The starting design is a 120-residue nanobody set against a largely helical surface of an HTH araC/xylS-type domain-containing protein from an unclassified Paenibacillus. Every structure and binding outcome here comes from prediction, with nothing measured.

Target: MFETIAEEARNQLLHGRTFADQVYKWVTRCMPSSFPSVKDAASNFNVSVRTLQSNLKQEQATYNQLFNKARMEFAVHYLKIPHFTVGEIAYLLQFSEPSAFQSAFKRWTGLPPGQFRETCRYKQRGVPYNK

Starting nanobody: QVQLQESGGGSVQAGGSLRLSCVASGSISSFYLMDWYRQAPGKQRELVAGILPSGVAFYGDFVKGRFTISRDNAKNTVYLQMDSLKPEDTAVYYCAARDFLGGALVRIYWGHGTQVTVSS

Structure prediction before any mutation:
Amino acid sequence: MFETIAEEARNQLLHGRTFADQVYKWVTRCMPSSFPSVKDAASNFNVSVRTLQSNLKQEQATYNQLFNKARMEFAVHYLKIPHFTVGEIAYLLQFSEPSAFQSAFKRWTGLPPGQFRETCRYKQRGVPYNK
Amino acid sequence: QVQLQESGGGSVQAGGSLRLSCVASGSISSFYLMDWYRQAPGKQRELVAGILPSGVAFYGDFVKGRFTISRDNAKNTVYLQMDSLKPEDTAVYYCAARDFLGGALVRIYWGHGTQVTVSS
Repeated sequence: MFETIAEEARNQLLHGRTFADQVYKWVTRCMPSSFPSVKDAASNFNVSVRTLQSNLKQEQATYNQLFNKARMEFAVHYLKIPHFTVGEIAYLLQFSEPSAFQSAFKRWTGLPPGQFRETCRYKQRGVPYNK
Repeated sequence: QVQLQESGGGSVQAGGSLRLSCVASGSISSFYLMDWYRQAPGKQRELVAGILPSGVAFYGDFVKGRFTISRDNAKNTVYLQMDSLKPEDTAVYYCAARDFLGGALVRIYWGHGTQVTVSS
């Protein structure tokens, strides 16, 4: 997280950000320290699980979609850091073994993690993030 | 519910350039992964390039810096700039978009494909 919570909240208000964006942002703040369930999310937003799911469905989203997008983005983040092995990333993302992570990442992106690491390119405006 | 339409294919001489475009419509999330695949006759479909909403791009090994993927999130459009084209690049090029299903499963939406032909 390279932006302040206050700046992000202001940007959401200025751009009419959705409930799905708020849930996604919260999930990304929890990871990698915790991997919140749909019950955890409902509790954080002071709604029932059913209401959370209904609100997301109105925006063409599910909690599972937002959760896995966050896991994928953290996988990508760590793959760009040369000191993290694929095995270490697998455990950071709560996979039981590295092969499970490799299979999932290939399904997500079309490439195994090692190959992805070798070919990815990233330029973040104002903040170099490539290590 | 996602619909993809490719354009920009055609015939070029070796060493030439083409720019493919793919417009996504329907129920689209800003978090969809968008990518390009290609399939030559008698070969398996293979990944050419992919791009995340954040702008992180990745490529198949054969690309070797010759192609560049980019994304315009406001237009729901992904581009593939193809430079230094070789006859081996002759294939049908497919746009794809990915979304998550339950667990780690994904749903892939495919475009109809656009032909690229590179003559020597």

Residues are numbered sequentially along each chain, not by an antibody scheme. The nanobody's CDR2 loop lays Leu52, Val56 and Phe58 over a hydrophobic stretch that includes target Met72, Val76, Leu111 and Phe116. Its CDR3 loop rests on target Arg107 and Trp108 and makes backbone hydrogen bonds to target Asn64, Gln65 and Asn68.

## Mutant 1: position 56

Q: What does Val56→Ser do in CDR2?

A: Predicted affinity is far lower. Valine sits against target Val76 and Tyr122, whereas the serine version finds no reliable docking position. A small polar side chain probably cannot replace that hydrophobic contact. The starting design remains the current lead.

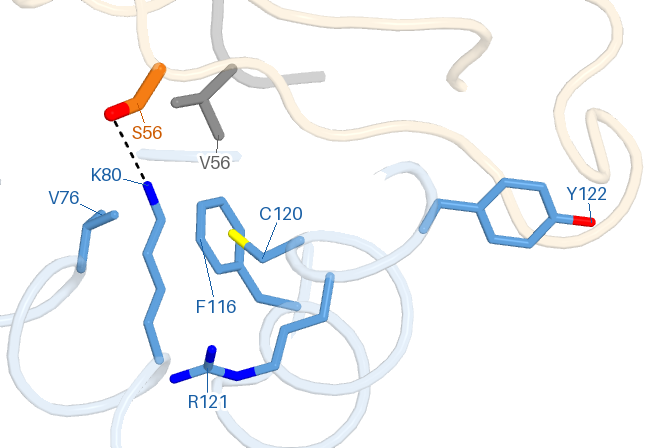
Val56→Ser near target Val76 and Tyr122, with the old side chain gray, the new one orange and target residues blue. Dashes in these pictures mark polar contacts in a single prediction; some don't hold up in repeat predictions, and the text doesn't count them.

## Mutant 2: position 31

Q: How does Phe31→Leu fare in CDR1?

A: It is expected to enhance affinity, and this mutant becomes the current lead. Phenylalanine only grazes target Lys69 and leucine makes no consistent contact, so the contacts do not explain the gain.

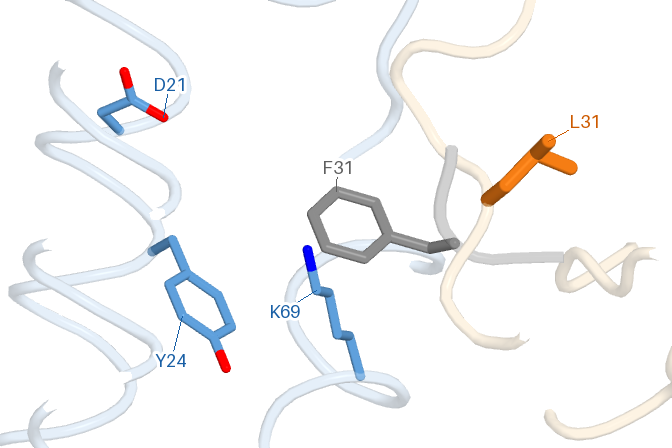
Phe31→Leu beside target Asp21, Tyr24 and Lys69.

## Mutant 3: all three loops

Q: What follows from Ser29→Tyr + Pro53→Phe + Arg98→Lys + Gly103→Ile?

A: The modelled interaction gets much weaker, and the set is dropped. In the current lead, Ser29 and Arg98 hydrogen-bond to the backbones of target Gln60 and Arg107, Pro53 brushes target Glu73, and Gly103's backbone bonds to target Asn64 and Asn68. The mutant cannot be placed with confidence. Added bulk may crowd the interface, but no single mutation can be blamed.

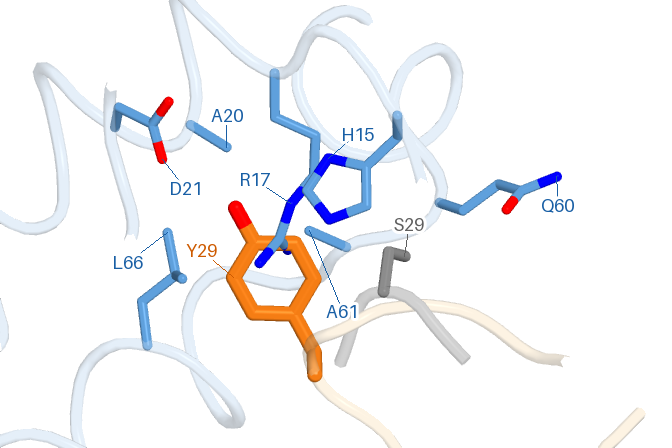
Ser29→Tyr laid onto the earlier design's pose, near target Gln60 and Ala61.

## Mutant 4: aromatic swaps

Q: What about Ser27→Tyr + Tyr32→Phe + Tyr59→Arg + Gly103→His?

A: Predicted affinity is much lower, so the current lead stands. No dependable complex emerges. Phenylalanine lacks the hydroxyl with which Tyr32 likely bonds to target Trp108's backbone, and Arg59 would put a positive charge where tyrosine lies against target Arg121. Either could hurt, as could enlarging the hydrogen-bonded Gly103. Ser27 has only a faint contact with target Gln60 to lose.

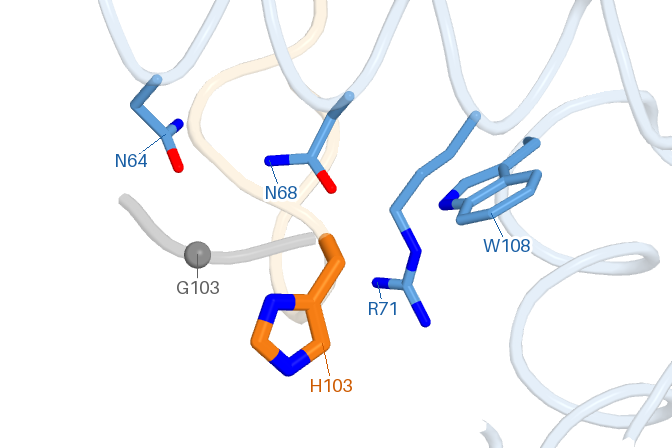
Gly103→His laid onto the earlier design's pose, among target Asn64, Asn68, Arg71 and Trp108.

## Mutant 5: positions 53 and 104

Q: What happens with Pro53→Asp + Ala104→Thr, in CDR2 and CDR3?

A: The modelled interaction gets stronger, and both mutations carry forward. Where proline hardly reaches target Glu73, Asp53 forms a salt bridge with target Lys69, though Glu73's like charge is close. Thr104 keeps alanine's backbone hydrogen bond and packing with target Trp108, adding hydrogen bonds to target Arg107 and contact with the target's own Ala104. Threonine's hydroxyl and methyl plausibly suit this mixed surface.

Elsewhere, binder Val56, Phe58 and Phe100 gain contacts with target Lys80, Cys120 and Met72 respectively, while binder Asp99 loses its bond to target Gln65. The two mutations' contributions cannot be separated.

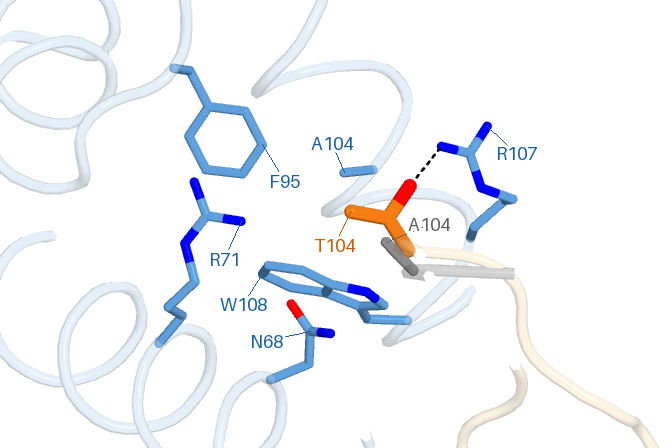
Binder Ala104→Thr facing target Ala104, Arg107 and Trp108.

## Mutant 6: position 57

Q: How does CDR2 respond to Ala57→Thr?

A: Predicted affinity is about the same, and the current lead keeps alanine. Both residues make a backbone-to-backbone hydrogen bond with target Arg121, which may be why the side chain matters little. Binder Val56 loses its contact with target Lys80 at no evident cost.

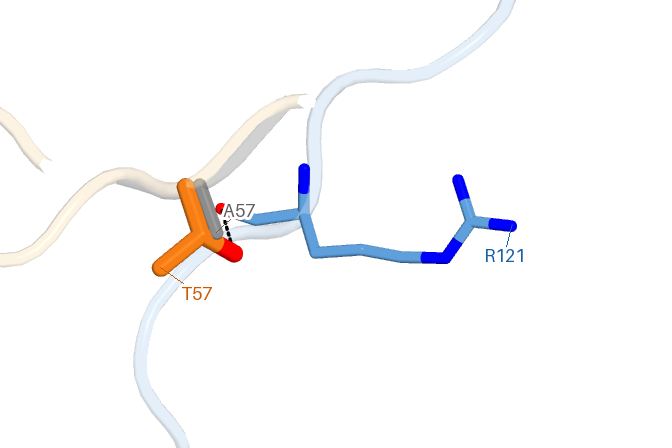
Ala57→Thr beside target Arg121.

## Mutant 7: aliphatic and threonine swaps

Q: What comes of Ser27→Ile + Ala57→Thr + Leu101→Ala + Leu105→Thr?

A: Predicted affinity is higher, and all four join the current lead. In CDR1, Ile27 settles against target Gln60, which serine only skims. The other contacts loosen: Thr57 loses the backbone bond to target Arg121 and just grazes target Cys120, Ala101 loses the backbone bond to target Asn64, and Thr105 merely brushes target Arg107, where leucine packs. The contacts alone do not clearly account for the gain.

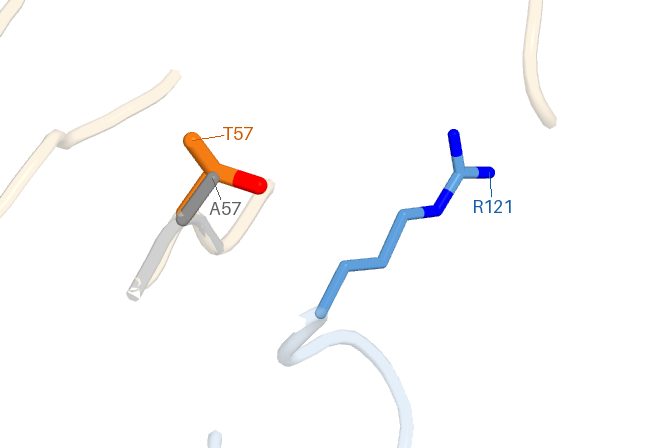
Ala57→Thr shown with target Arg121.

## Mutant 8: position 100

Q: What is the effect of Phe100→His in CDR3?

A: It is expected to reduce affinity sharply and is not kept. Histidine retains the backbone bond to target Gln65 and the packing against target Gln65, Asn68, Lys69 and Trp108, but loses Met72. This suggests that the site prefers phenylalanine's larger, more hydrophobic ring, a good partner for methionine.

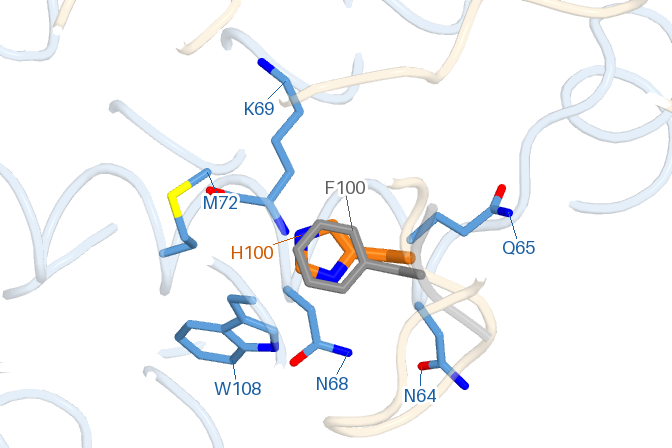
Phe100→His among target Gln65, Asn68, Lys69, Met72 and Trp108.

## Mutant 9: charges and isoleucines

Q: How does Tyr32→Lys + Val56→Ile + Phe100→Asp + Thr105→Ile compare?

A: The modelled interaction gets far weaker, leaving the current lead in place. The mutant has no trustworthy binding geometry. Tyr32 and Phe100 both cover target Met72 and Trp108, and burying charges there is probably costly. Changes at Val56, on target Val76 and Lys80, and Thr105, just touching target Arg107, look milder but are not tested alone.

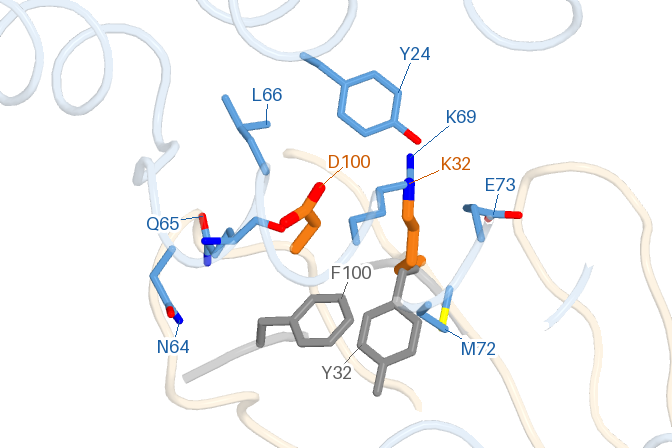
Phe100→Asp + Tyr32→Lys laid onto the earlier design's pose, near target Gln65, Lys69 and Met72.

## Mutant 10: positions 31 and 99

Q: Where does Leu31→Val + Asp99→Arg leave the design?

A: Predicted affinity is essentially unchanged, and neither mutation is adopted. Position 31 has no lasting target contact either way, and Arg99 gives up only aspartate's glancing touch on target Gln65. Even a charge reversal seems tolerable at so lightly engaged a position.

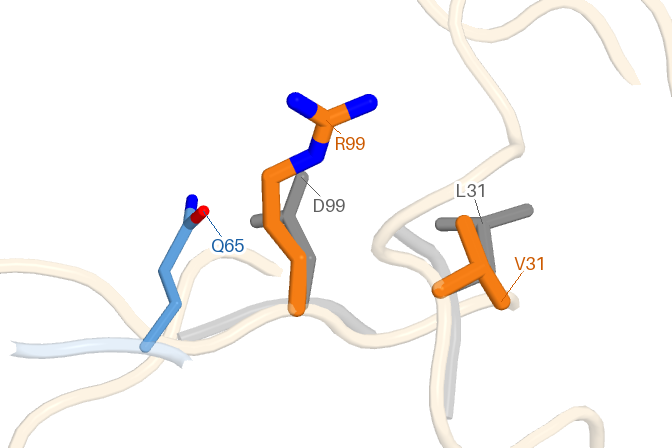
Asp99→Arg + Leu31→Val with target Gln65.

## Mutant 11: CDR2 and CDR3

Q: What does Ser54→Thr + Arg98→Tyr + Phe100→His + Thr104→Arg bring?

A: The set is expected to reduce affinity greatly and is discarded. No convincing placement is found. Phe100→His is already damaging alone, and a long arginine may fit poorly where Thr104 nestles against target Ala104 and Trp108, beside the target's positive Arg107. Any effect of replacing Arg98, bonded to that arginine's backbone, or Ser54, which grazes target Glu73, is hidden.

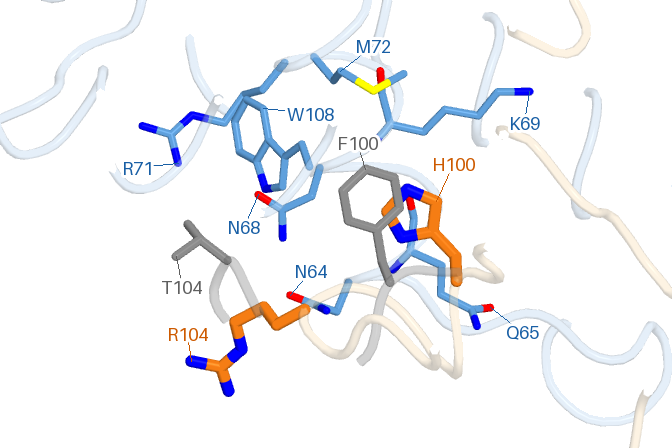
Thr104→Arg + Phe100→His laid onto the earlier design's pose, near target Asn68, Arg71, Met72 and Trp108.

## Mutant 12: positions 32 and 100

Q: And Tyr32→His + Phe100→Lys?

A: Predicted affinity is far lower, so the current lead holds. Both rings lying on target Met72 and Trp108 give way to more polar side chains, and the docking becomes uncertain. This fits a preference for hydrophobic aromatics, though Tyr32's own share is unknown.

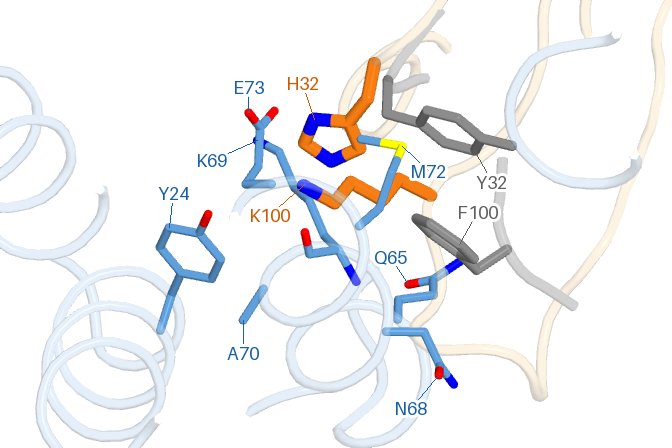
Phe100→Lys + Tyr32→His laid onto the earlier design's pose, by target Asn68, Lys69 and Met72.

## Mutant 13: positions 27 and 98

Q: What results from Ile27→Ser + Arg98→Lys?

A: The modelled interaction stays about as strong, and the current lead is retained. Ser27 only skims target Gln60, while Lys98 trades arginine's bond to the backbone of target Arg107 for light touches from Arg107 to Gly110. Binder Leu52 and Val56 lose contacts with target Val76 and Lys80 respectively, and framework Asp61 gains one with target Gln115. Ile27's packing thus seems dispensable.

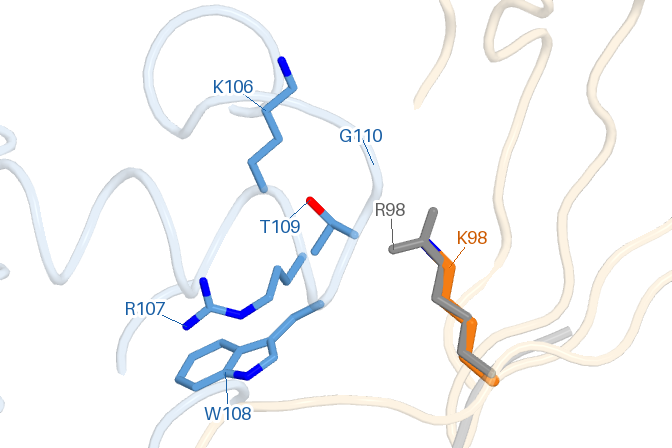
Arg98→Lys beside target Arg107, Trp108, Thr109 and Gly110.

## Mutant 14: position 98

Q: What does Arg98→Lys do by itself?

A: Predicted affinity is again about level, and arginine stays. The same hydrogen bond gives way to the same light touches, so it appears to add little. By inference, mutant 3's drop owes more to its other mutations.

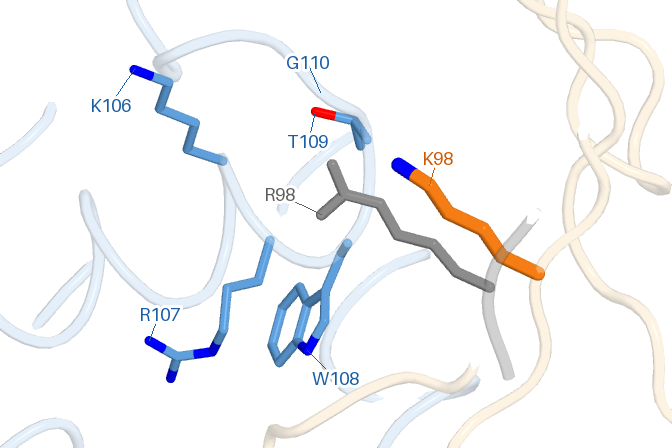
Arg98→Lys alongside target Lys106 through Gly110.

## Mutant 15: glycines and Tyr59

Q: How does Gly55→Leu + Tyr59→Asp + Gly102→Ala + Gly103→Asn fare?

A: The modelled interaction gets much weaker, and the set is left behind, with no well-defined complex to inspect. In the current lead, Tyr59 lies against target Arg121 and bonds through its backbone to target Thr119. Gly55 makes no steady contact, Gly102 grazes target Asn64, and Gly103 bonds to target Asn64 and Asn68. Losing the ring, or backbone shapes that glycine allows, could explain the drop.

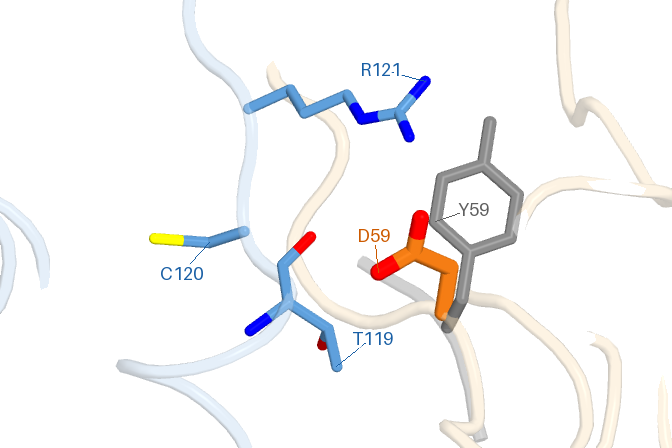
Tyr59→Asp laid onto the earlier design's pose, near target Thr119, Cys120 and Arg121.

## What this target wants

The best design is mutant 7, with a confidently modelled interface and far higher predicted affinity than the start. It carries Ser27→Ile + Phe31→Leu + Pro53→Asp + Ala57→Thr + Leu101→Ala + Ala104→Thr + Leu105→Thr.

Final nanobody: QVQLQESGGGSVQAGGSLRLSCVASGIISSLYLMDWYRQAPGKQRELVAGILDSGVTFYGDFVKGRFTISRDNAKNTVYLQMDSLKPEDTAVYYCAARDFAGGTTVRIYWGHGTQVTVSS

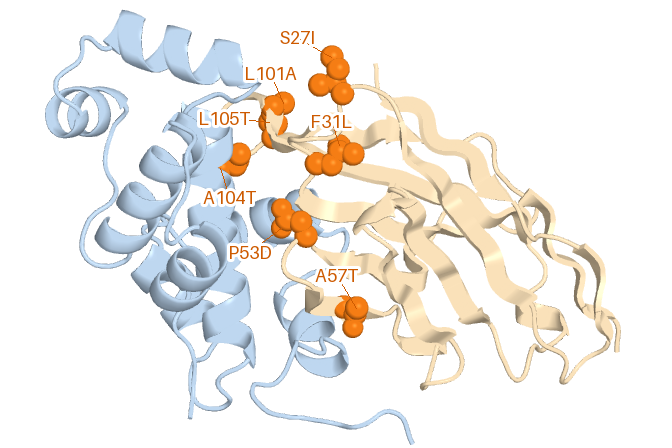
The final complex, with the target pale blue, the binder pale orange and side chains that differ from the start as orange spheres.

The predictions favor hydrophobic cover for target Met72, Val76 and Trp108. The clearest evidence is for binder Phe100 and Val56, where single polar replacements are very costly. Binder Tyr32, Tyr59 and Gly103 also look worth keeping, although they change only in combinations, while Leu52 and Phe58 supply packing that goes untested.

Around that core, the predictions favor, as a pair, an aspartate at binder position 53 facing target Lys69 and a threonine at 104 beside target Arg107. Binder positions 27, 31, 57, 98 and 99 allow some latitude. The changes to avoid are polar or charged side chains at 56 and 100 and, more tentatively, replacing Tyr32 or Tyr59 or adding bulk at Gly103.